# Substitutions in a minibinder against a Paenibacillus molybdenum metabolism regulator

The binder covers a largely acidic surface of the Paenibacillus molybdenum metabolism regulator, formed by helices, neighbouring loops and the C-terminal tail of the sequence shown. It has 70 residues, with two helices joined by a loop.

Target: MTSNLFWELINDSKQYGAEQAEWLTKELTMRTSEEIIHFEAEFKHKMEQSYTSSLWGAAYVLMGGCSDDGFDYFRGWLISRGEEVFNAVLRNPEFLAEYLSEDYLEEDEFAPQMEEMLYVASSAYTYQRTGSFEYNDESDTEFSKELEAQGHTYEPIDMELDWKEEDLEERYPLLWDRFGEDPLT

Starting binder: NEEIEELIEEYEENVEKLIKKLKRRFERMIELGLPVTKQTVYFILKRYFMQFLRITRRFFRKLRKILKKL

Backbone model:
Amino acid sequence: MTSNLFWELINDSKQYGAEQAEWLTKELTMRTSEEIIHFEAEFKHKMEQSYTSSLWGAAYVLMGGCSDDGFDYFRGWLISRGEEVFNAVLRNPEFLAEYLSEDYLEEDEFAPQMEEMLYVASSAYTYQRTGSFEYNDESDTEFSKELEAQGHTYEPIDMELDWKEEDLEERYPLLWDRFGEDPLT
Amino acid sequence: NEEIEELIEEYEENVEKLIKKLKRRFERMIELGLPVTKQTVYFILKRYFMQFLRITRRFFRKLRKILKKL
Repeated sequence: MTSNLFWELINDSKQYGAEQAEWLTKELTMRTSEEIIHFEAEFKHKMEQSYTSSLWGAAYVLMGGCSDDGFDYFRGWLISRGEEVFNAVLRNPEFLAEYLSEDYLEEDEFAPQMEEMLYVASSAYTYQRTGSFEYNDESDTEFSKELEAQGHTYEPIDMELDWKEEDLEERYPLLWDRFGEDPLT
Repeated sequence: NEEIEELIEEYEENVEKLIKKLKRRFERMIELGLPVTKQTVYFILKRYFMQFLRITRRFFRKLRKILKKL
């Protein structure tokens, strides 16, 4: 699955709102296992690309704190918004201050986290293997091995945060004005 | 006090909207032919609980502002 086809599928899924991840999972069950593997590979590349200190600081302001898990769920949500939003936020996290208007927040129940996105491809793979979407340890192990066998490996990236909590208001003034005293989570 | 009564009514409305959204979430999954797994139920309930906490936090912040005027 090419990067363009990945984003096309993400963009098509947006119309399903709160059911976006479940729709993506079902849609992927109609693809080949190779296509499912390539979807996960693209997703992981975007997760790596967005794993930055700058974006973590923005997520921290949005959510009133942001753990490692919280940042994973935030990046899953960000990817779910499509290529344009993903790239705009990577270039300037303060873009989120305008993007997350009050009207938008009334519609998007998931902003700014979507943990479900992390399991879309593996769930589809499990369904093809077992006939069930329920978690299956053997299926997850096989899925990981298939990724490696096709050359889709990644190393955890060491990262040092270049900000402290007391710096965030000055560093993200637009986000702080909206969320610093009234975070989303 | 009228301000406090209006705040309570607002809170009740927000909680009622949240509960309706939760119920419709499962209805829409059925309409779309999407299966409901244990993991699906967990994520849905967790998300709505987090939204409830946010609604409650906003209620108390507004309440504190009203009480400072008294």

All structures and changes in binding are computed, not measured. Each mutant is made from and compared with the incumbent, the best design so far. Substituted residues are the binder's, and their contact partners are the target's.

## The acidic surface facing the helices

Consider methionine 29 to lysine, threonine 40 to aspartate and tyrosine 48 to histidine. Met29 rests against target Glu19 and Glu22, Thr40 grazes Glu22, and Tyr48 hydrogen-bonds to Glu109. Predicted affinity is greatly lowered. No reliable complex emerges, so contacts cannot identify the cause.

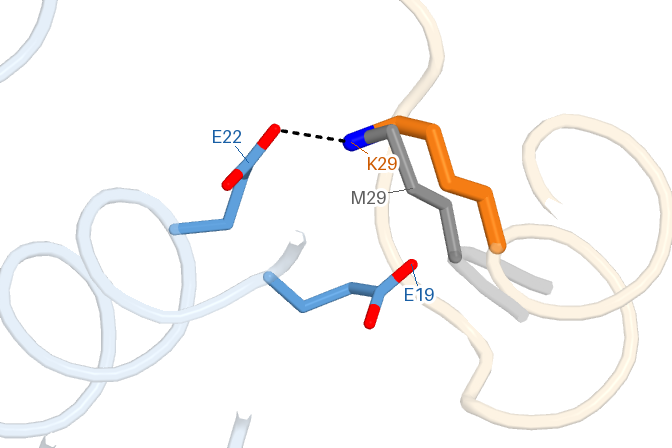
Methionine 29 to lysine beside target Glu19 and Glu22, with the old side chain gray, the new orange and target residues blue. Each close-up shows one of several predicted models, with close polar atoms joined by dashes; the text follows the consensus of the predictions, so the two can differ.

Binder Arg25 forms salt bridges with Glu19 and Glu22, Arg47 hydrogen-bonds to the Glu109 and Phe110 backbone, and Arg57 to that of Thr185. Were the binder to take on arginine 25 to threonine, arginine 47 to tyrosine and arginine 57 to asparagine, the predicted result would be weaker binding. Its placement becomes uncertain, perhaps because less positive charge faces the acidic surface.

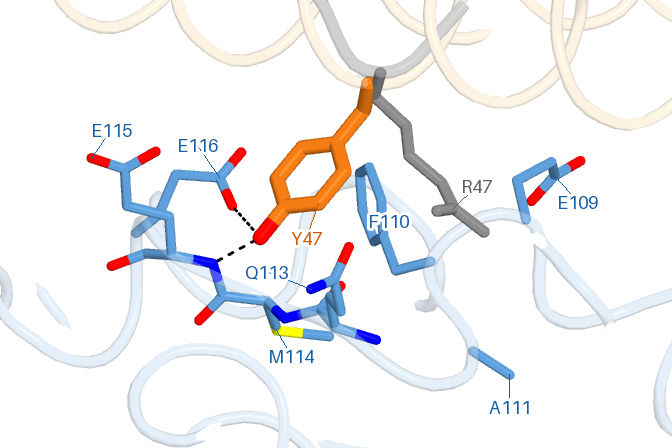
Arginine 47 to tyrosine near target Glu109, Phe110 and Glu116.

Binder Leu34 nestles among Glu19, Glu22, Trp23 and Lys26, Arg57 bonds to Thr185, and Arg58 pairs with Asp182. For the mutant with leucine 34 to aspartate, arginine 57 to valine and arginine 58 to lysine, computed binding strength shrinks sharply. No dependable structure results, but aspartate among glutamates plausibly causes repulsion.

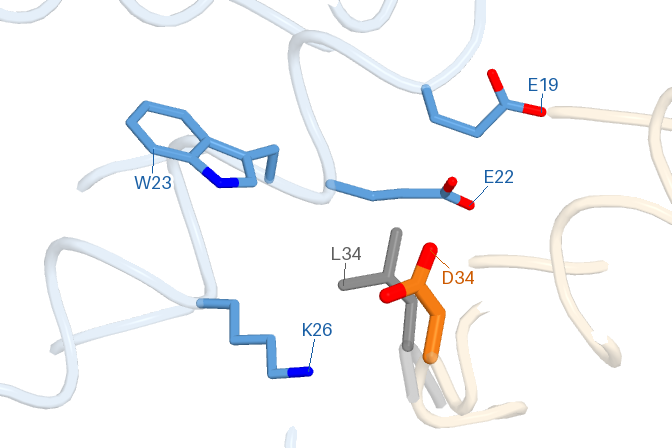
Leucine 34 to aspartate among target Glu19, Glu22, Trp23 and Lys26.

Consider arginine 28 to tyrosine, lysine 38 to histidine and arginine 47 to tryptophan. Arg28 pairs with target Glu19, the Lys38 backbone bonds to Glu134, and Arg47 engages Glu109 and Phe110. Modelled affinity is lowered. The rings keep these neighbours and His38 adds a hydrogen bond, but the salt bridge from position 28 disappears. Aromatic packing may be a poor replacement for charge here.

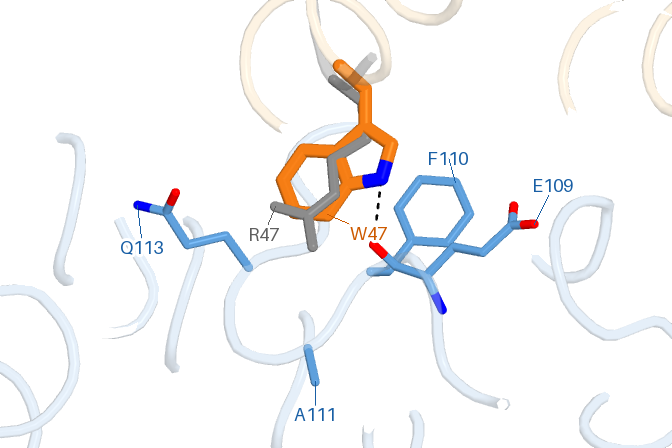
Arginine 47 to tryptophan near target Glu109, Phe110 and Gln113.

Binder Phe43 lies against Glu115, Glu116 and Tyr119, while Arg61 pairs with Asp182. Were phenylalanine 43 changed to glutamate and arginine 61 to isoleucine, a large loss of binding would be expected. The complex is poorly defined, possibly because both substitutions make the binder less positive.

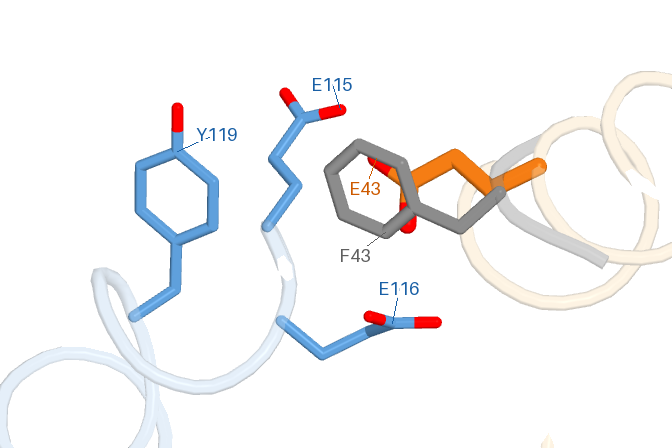
Phenylalanine 43 to glutamate beside target Glu115, Glu116 and Tyr119.

## The second helix and the end of the first

Binder Gln39 only brushes Tyr119 and Ser123, and Gln51 bonds to the Glu109 backbone. For the mutant with glutamine 39 to arginine and glutamine 51 to lysine, predicted binding strength grows. Arg39 lies against Tyr119 and hydrogen-bonds to Ser123, while Lys51 keeps the backbone bond and adds packing. Reach and positive charge may both help. This mutant becomes the incumbent.

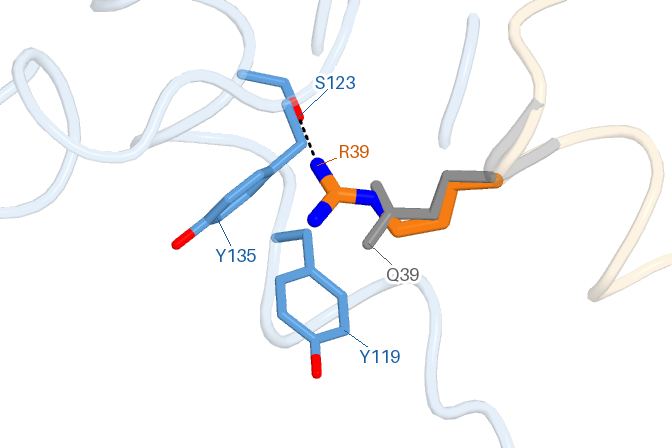
Glutamine 39 to arginine near target Tyr119, Ser123 and Tyr135.

Consider lysine 46 to asparagine and tyrosine 48 to threonine. Lys46 pairs with target Glu115, and Tyr48 bonds to Glu109. Computed affinity is essentially neither raised nor lowered, and the incumbent stays. Neither new residue holds a steady contact, suggesting that the original interactions are dispensable.

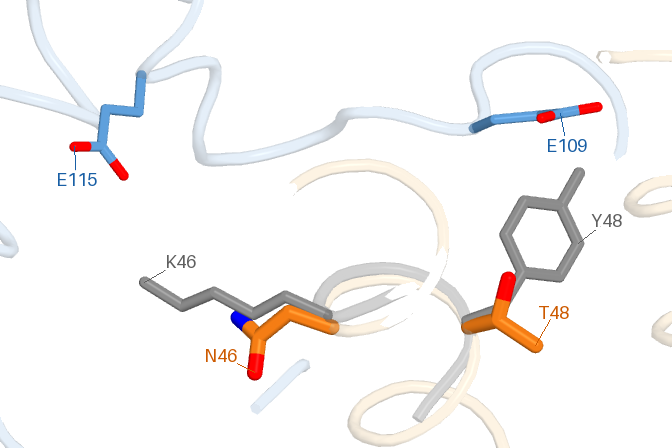
Tyrosine 48 to threonine and lysine 46 to asparagine near target Glu109 and Glu115.

Binder Met29 now rests only against Glu22. Were the binder to take on methionine 29 to leucine, the predicted result would be improved binding. Leu29 touches both Glu19 and Glu22, and the binder's loop regains contact with target Lys26. The branched side chain probably fits the glutamates' hydrocarbon stems better. It is carried forward.

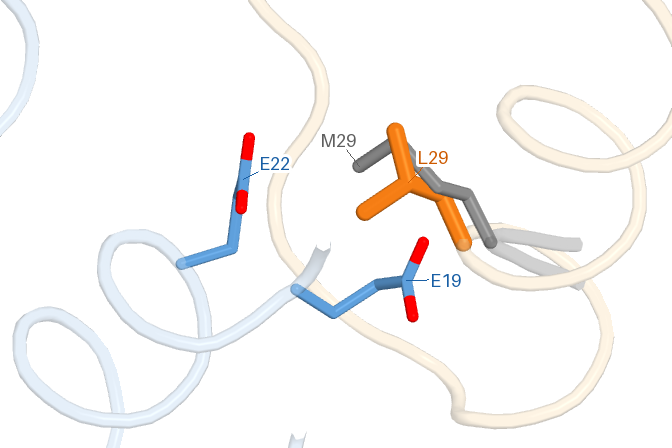
Methionine 29 to leucine beside target Glu19 and Glu22.

Binder Phe43 contacts Glu115, Glu116 and Tyr119. Arg54 and Arg58 pair with Asp182, and Arg54 also bonds to the tail's backbone. For the mutant with phenylalanine 43 to leucine, arginine 54 to tyrosine and arginine 58 to lysine, modelled binding strength grows. Leu43 retains Glu116 and Tyr119, Tyr54 bonds to the Pro183 backbone and covers Leu184 and Thr185, and Lys58 keeps the salt bridge. The fit may be better, though no substitution can be credited alone. All three join the incumbent.

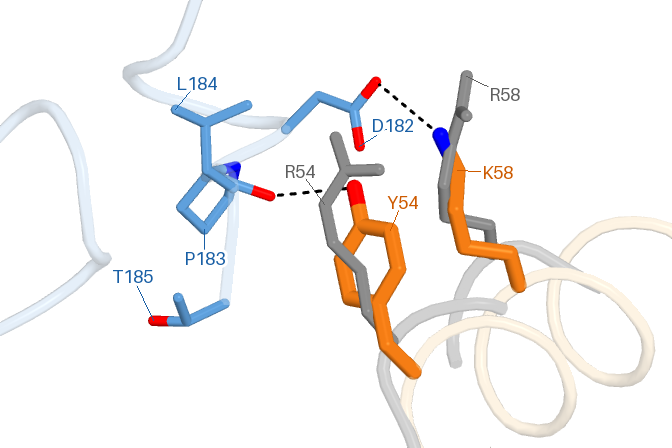
Arginine 54 to tyrosine and arginine 58 to lysine along target Asp182 to Thr185.

Consider arginine 39 to valine and arginine 57 to tryptophan. Arg39 engages target Tyr119 and Ser123, whereas Arg57 scarcely reaches Thr185. Predicted affinity is greatly lowered. Neither replacement makes lasting contact, and Arg39, being more involved, is the likelier loss.

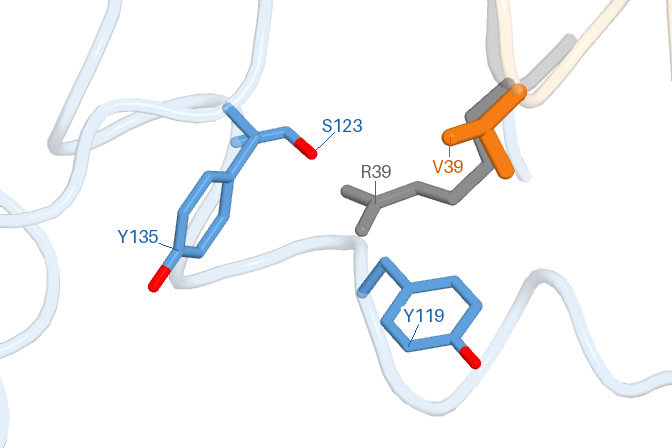
Arginine 39 to valine near target Tyr119, Ser123 and Tyr135.

Binder Arg39 bonds to Ser123, Lys51 to Glu109 and Tyr54 to Pro183. Were the binder to adopt arginine 39 to serine, lysine 51 to arginine and tyrosine 54 to valine, much weaker binding would be expected. Those bonds vanish, leaving Arg51 against Phe110 and Val54 against Thr185. Shortening position 39 is again a plausible cause.

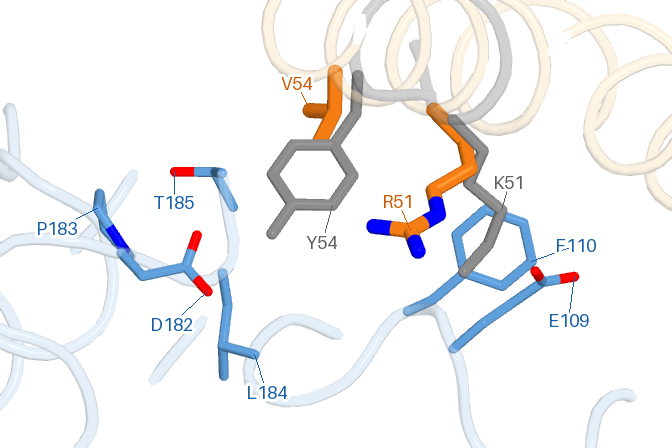
Tyrosine 54 to valine and lysine 51 to arginine near target Glu109, Phe110 and Asp182 to Thr185.

## The connecting loop and both flanking helices

Binder Arg25 bonds to the Ala18 backbone and pairs with Glu19 and Glu22, while Lys38 contacts Glu134. For the mutant with arginine 25 to asparagine and lysine 38 to tyrosine, computed binding strength persists, and the incumbent stays. Asn25 hydrogen-bonds to Glu19, and Tyr38 preserves the backbone bond to Glu134. A new salt bridge from binder Lys21 to target Glu109 may compensate for those lost.

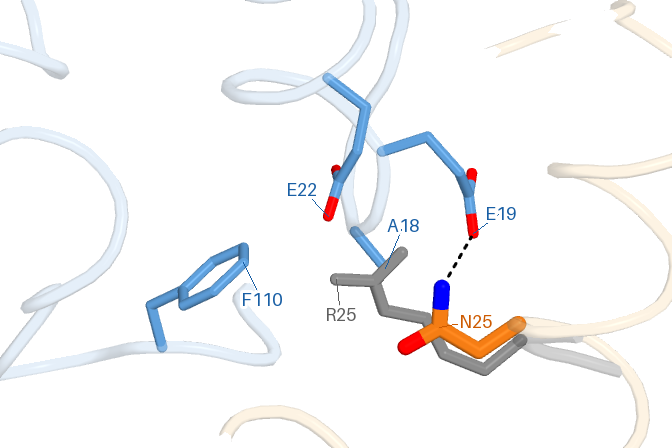
Arginine 25 to asparagine near target Ala18, Glu19 and Glu22.

Consider arginine 28 to aspartate, leucine 34 to proline and lysine 38 to histidine. The original residues contact target Glu19, the Trp23 patch and Glu134, respectively. Predicted affinity is lowered steeply, and no trustworthy binding mode remains. Asp28 may repel Glu19, and proline may distort the loop.

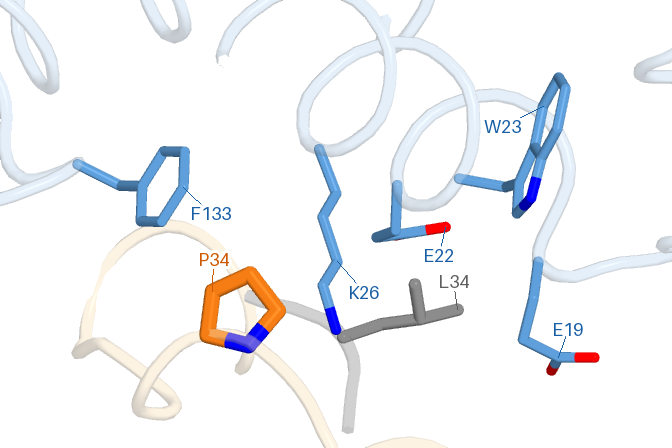
Leucine 34 to proline, overlaid on the incumbent's pose, near target Glu19, Glu22, Trp23 and Lys26.

Binder Tyr54 bonds to Pro183 and covers Leu184 and Thr185. Were tyrosine 54 changed to leucine, the modelled result would be no appreciable change in binding. Leu54 retains only the Thr185 contact, so the ring and its hydrogen bond appear unnecessary. The incumbent keeps tyrosine.

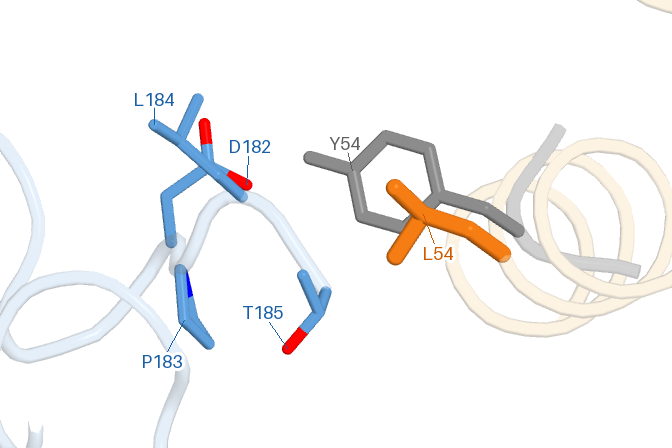
Tyrosine 54 to leucine along target Asp182 to Thr185.

Binder Arg25 engages Ala18, Glu19 and Glu22, and Leu43 sits against Glu116 and Tyr119. For the mutant with arginine 25 to proline and leucine 43 to lysine, predicted binding strength shrinks greatly. Pro25 merely skims Glu19, and Lys43 loses Tyr119. Helix disruption by proline and poorer nonpolar packing could both contribute.

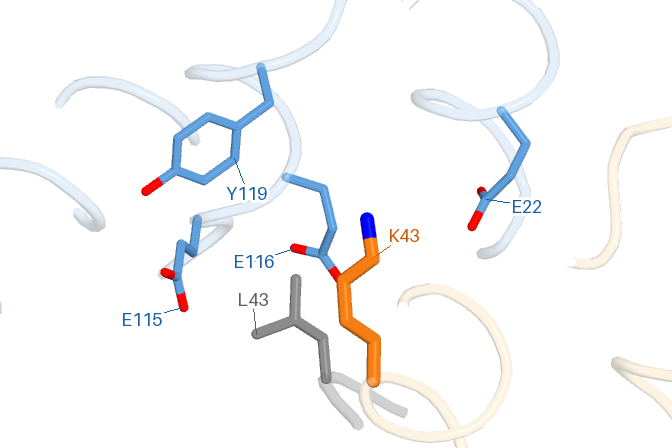
Leucine 43 to lysine near target Glu115, Glu116 and Tyr119.

Consider leucine 29 to alanine, where leucine rests against target Glu19 and Glu22. Computed affinity is greatly lowered. Ala29 hardly reaches Glu19, and the contacts of binder Leu32, Leu34 and Pro35 shift. Leucine's bulk apparently both fills this site and positions its neighbours.

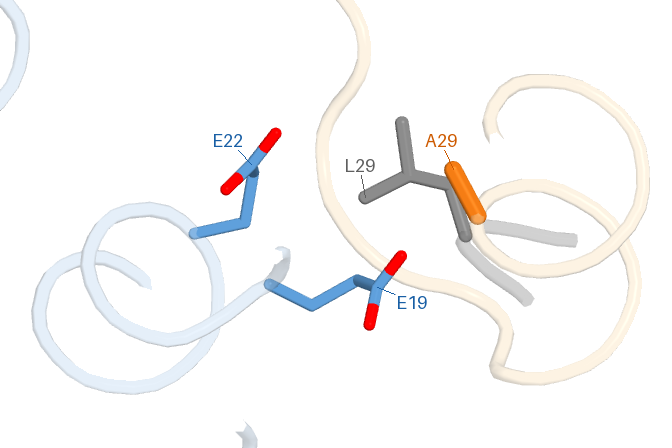
Leucine 29 to alanine beside target Glu19 and Glu22.

Binder Arg25 pairs with Glu19 and Glu22, Arg39 engages Tyr119 and Ser123, and Arg47 contacts Phe110, Gln113 and Glu116. Were the binder to take on arginine 25 to phenylalanine, arginine 39 to phenylalanine and arginine 47 to leucine, the predicted result would be a severe loss of binding. The binder cannot be placed reliably, plausibly because these replacements supply neither charge nor side-chain hydrogen bonds.

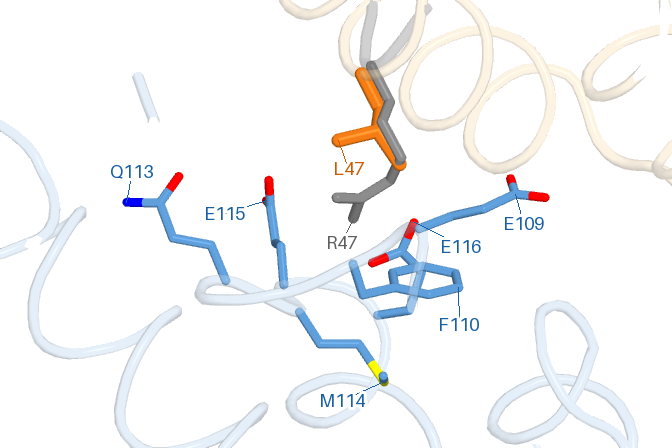
Arginine 47 to leucine, overlaid on the incumbent's pose, near target Phe110, Gln113 and Glu116.

## The whole interface

The best design carries Leu29, Arg39, Leu43, Lys51, Tyr54 and Lys58, and is predicted to bind far better than the starting binder.

Final binder: NEEIEELIEEYEENVEKLIKKLKRRFERLIELGLPVTKRTVYLILKRYFMKFLYITRKFFRKLRKILKKL

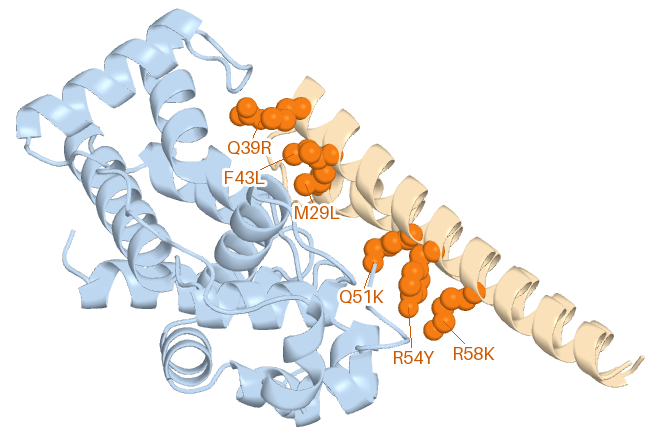
The final complex, with the target pale blue, the binder pale orange and side chains that differ from the start as orange spheres.

The predictions favor nonpolar packing surrounded by long, positively charged side chains. The clearest case is leucine at binder position 29, against target Glu19 and Glu22. Combined substitutions suggest, less directly, leucine at 34 beside target Trp23, leucine at 43 against Tyr119, and arginine at 39 reaching Tyr119 and Ser123. Basic residues at binder positions 28, 47, 51, 58 and 61 suit the acidic surroundings. Positions 25, 38, 46, 48 and 54 tolerate at least some replacements.

The predictions argue against shrinking binder positions 29 or 39, placing acids at 28, 34 or 43, introducing proline into the first helix or loop, and trading several arginines for uncharged residues at once.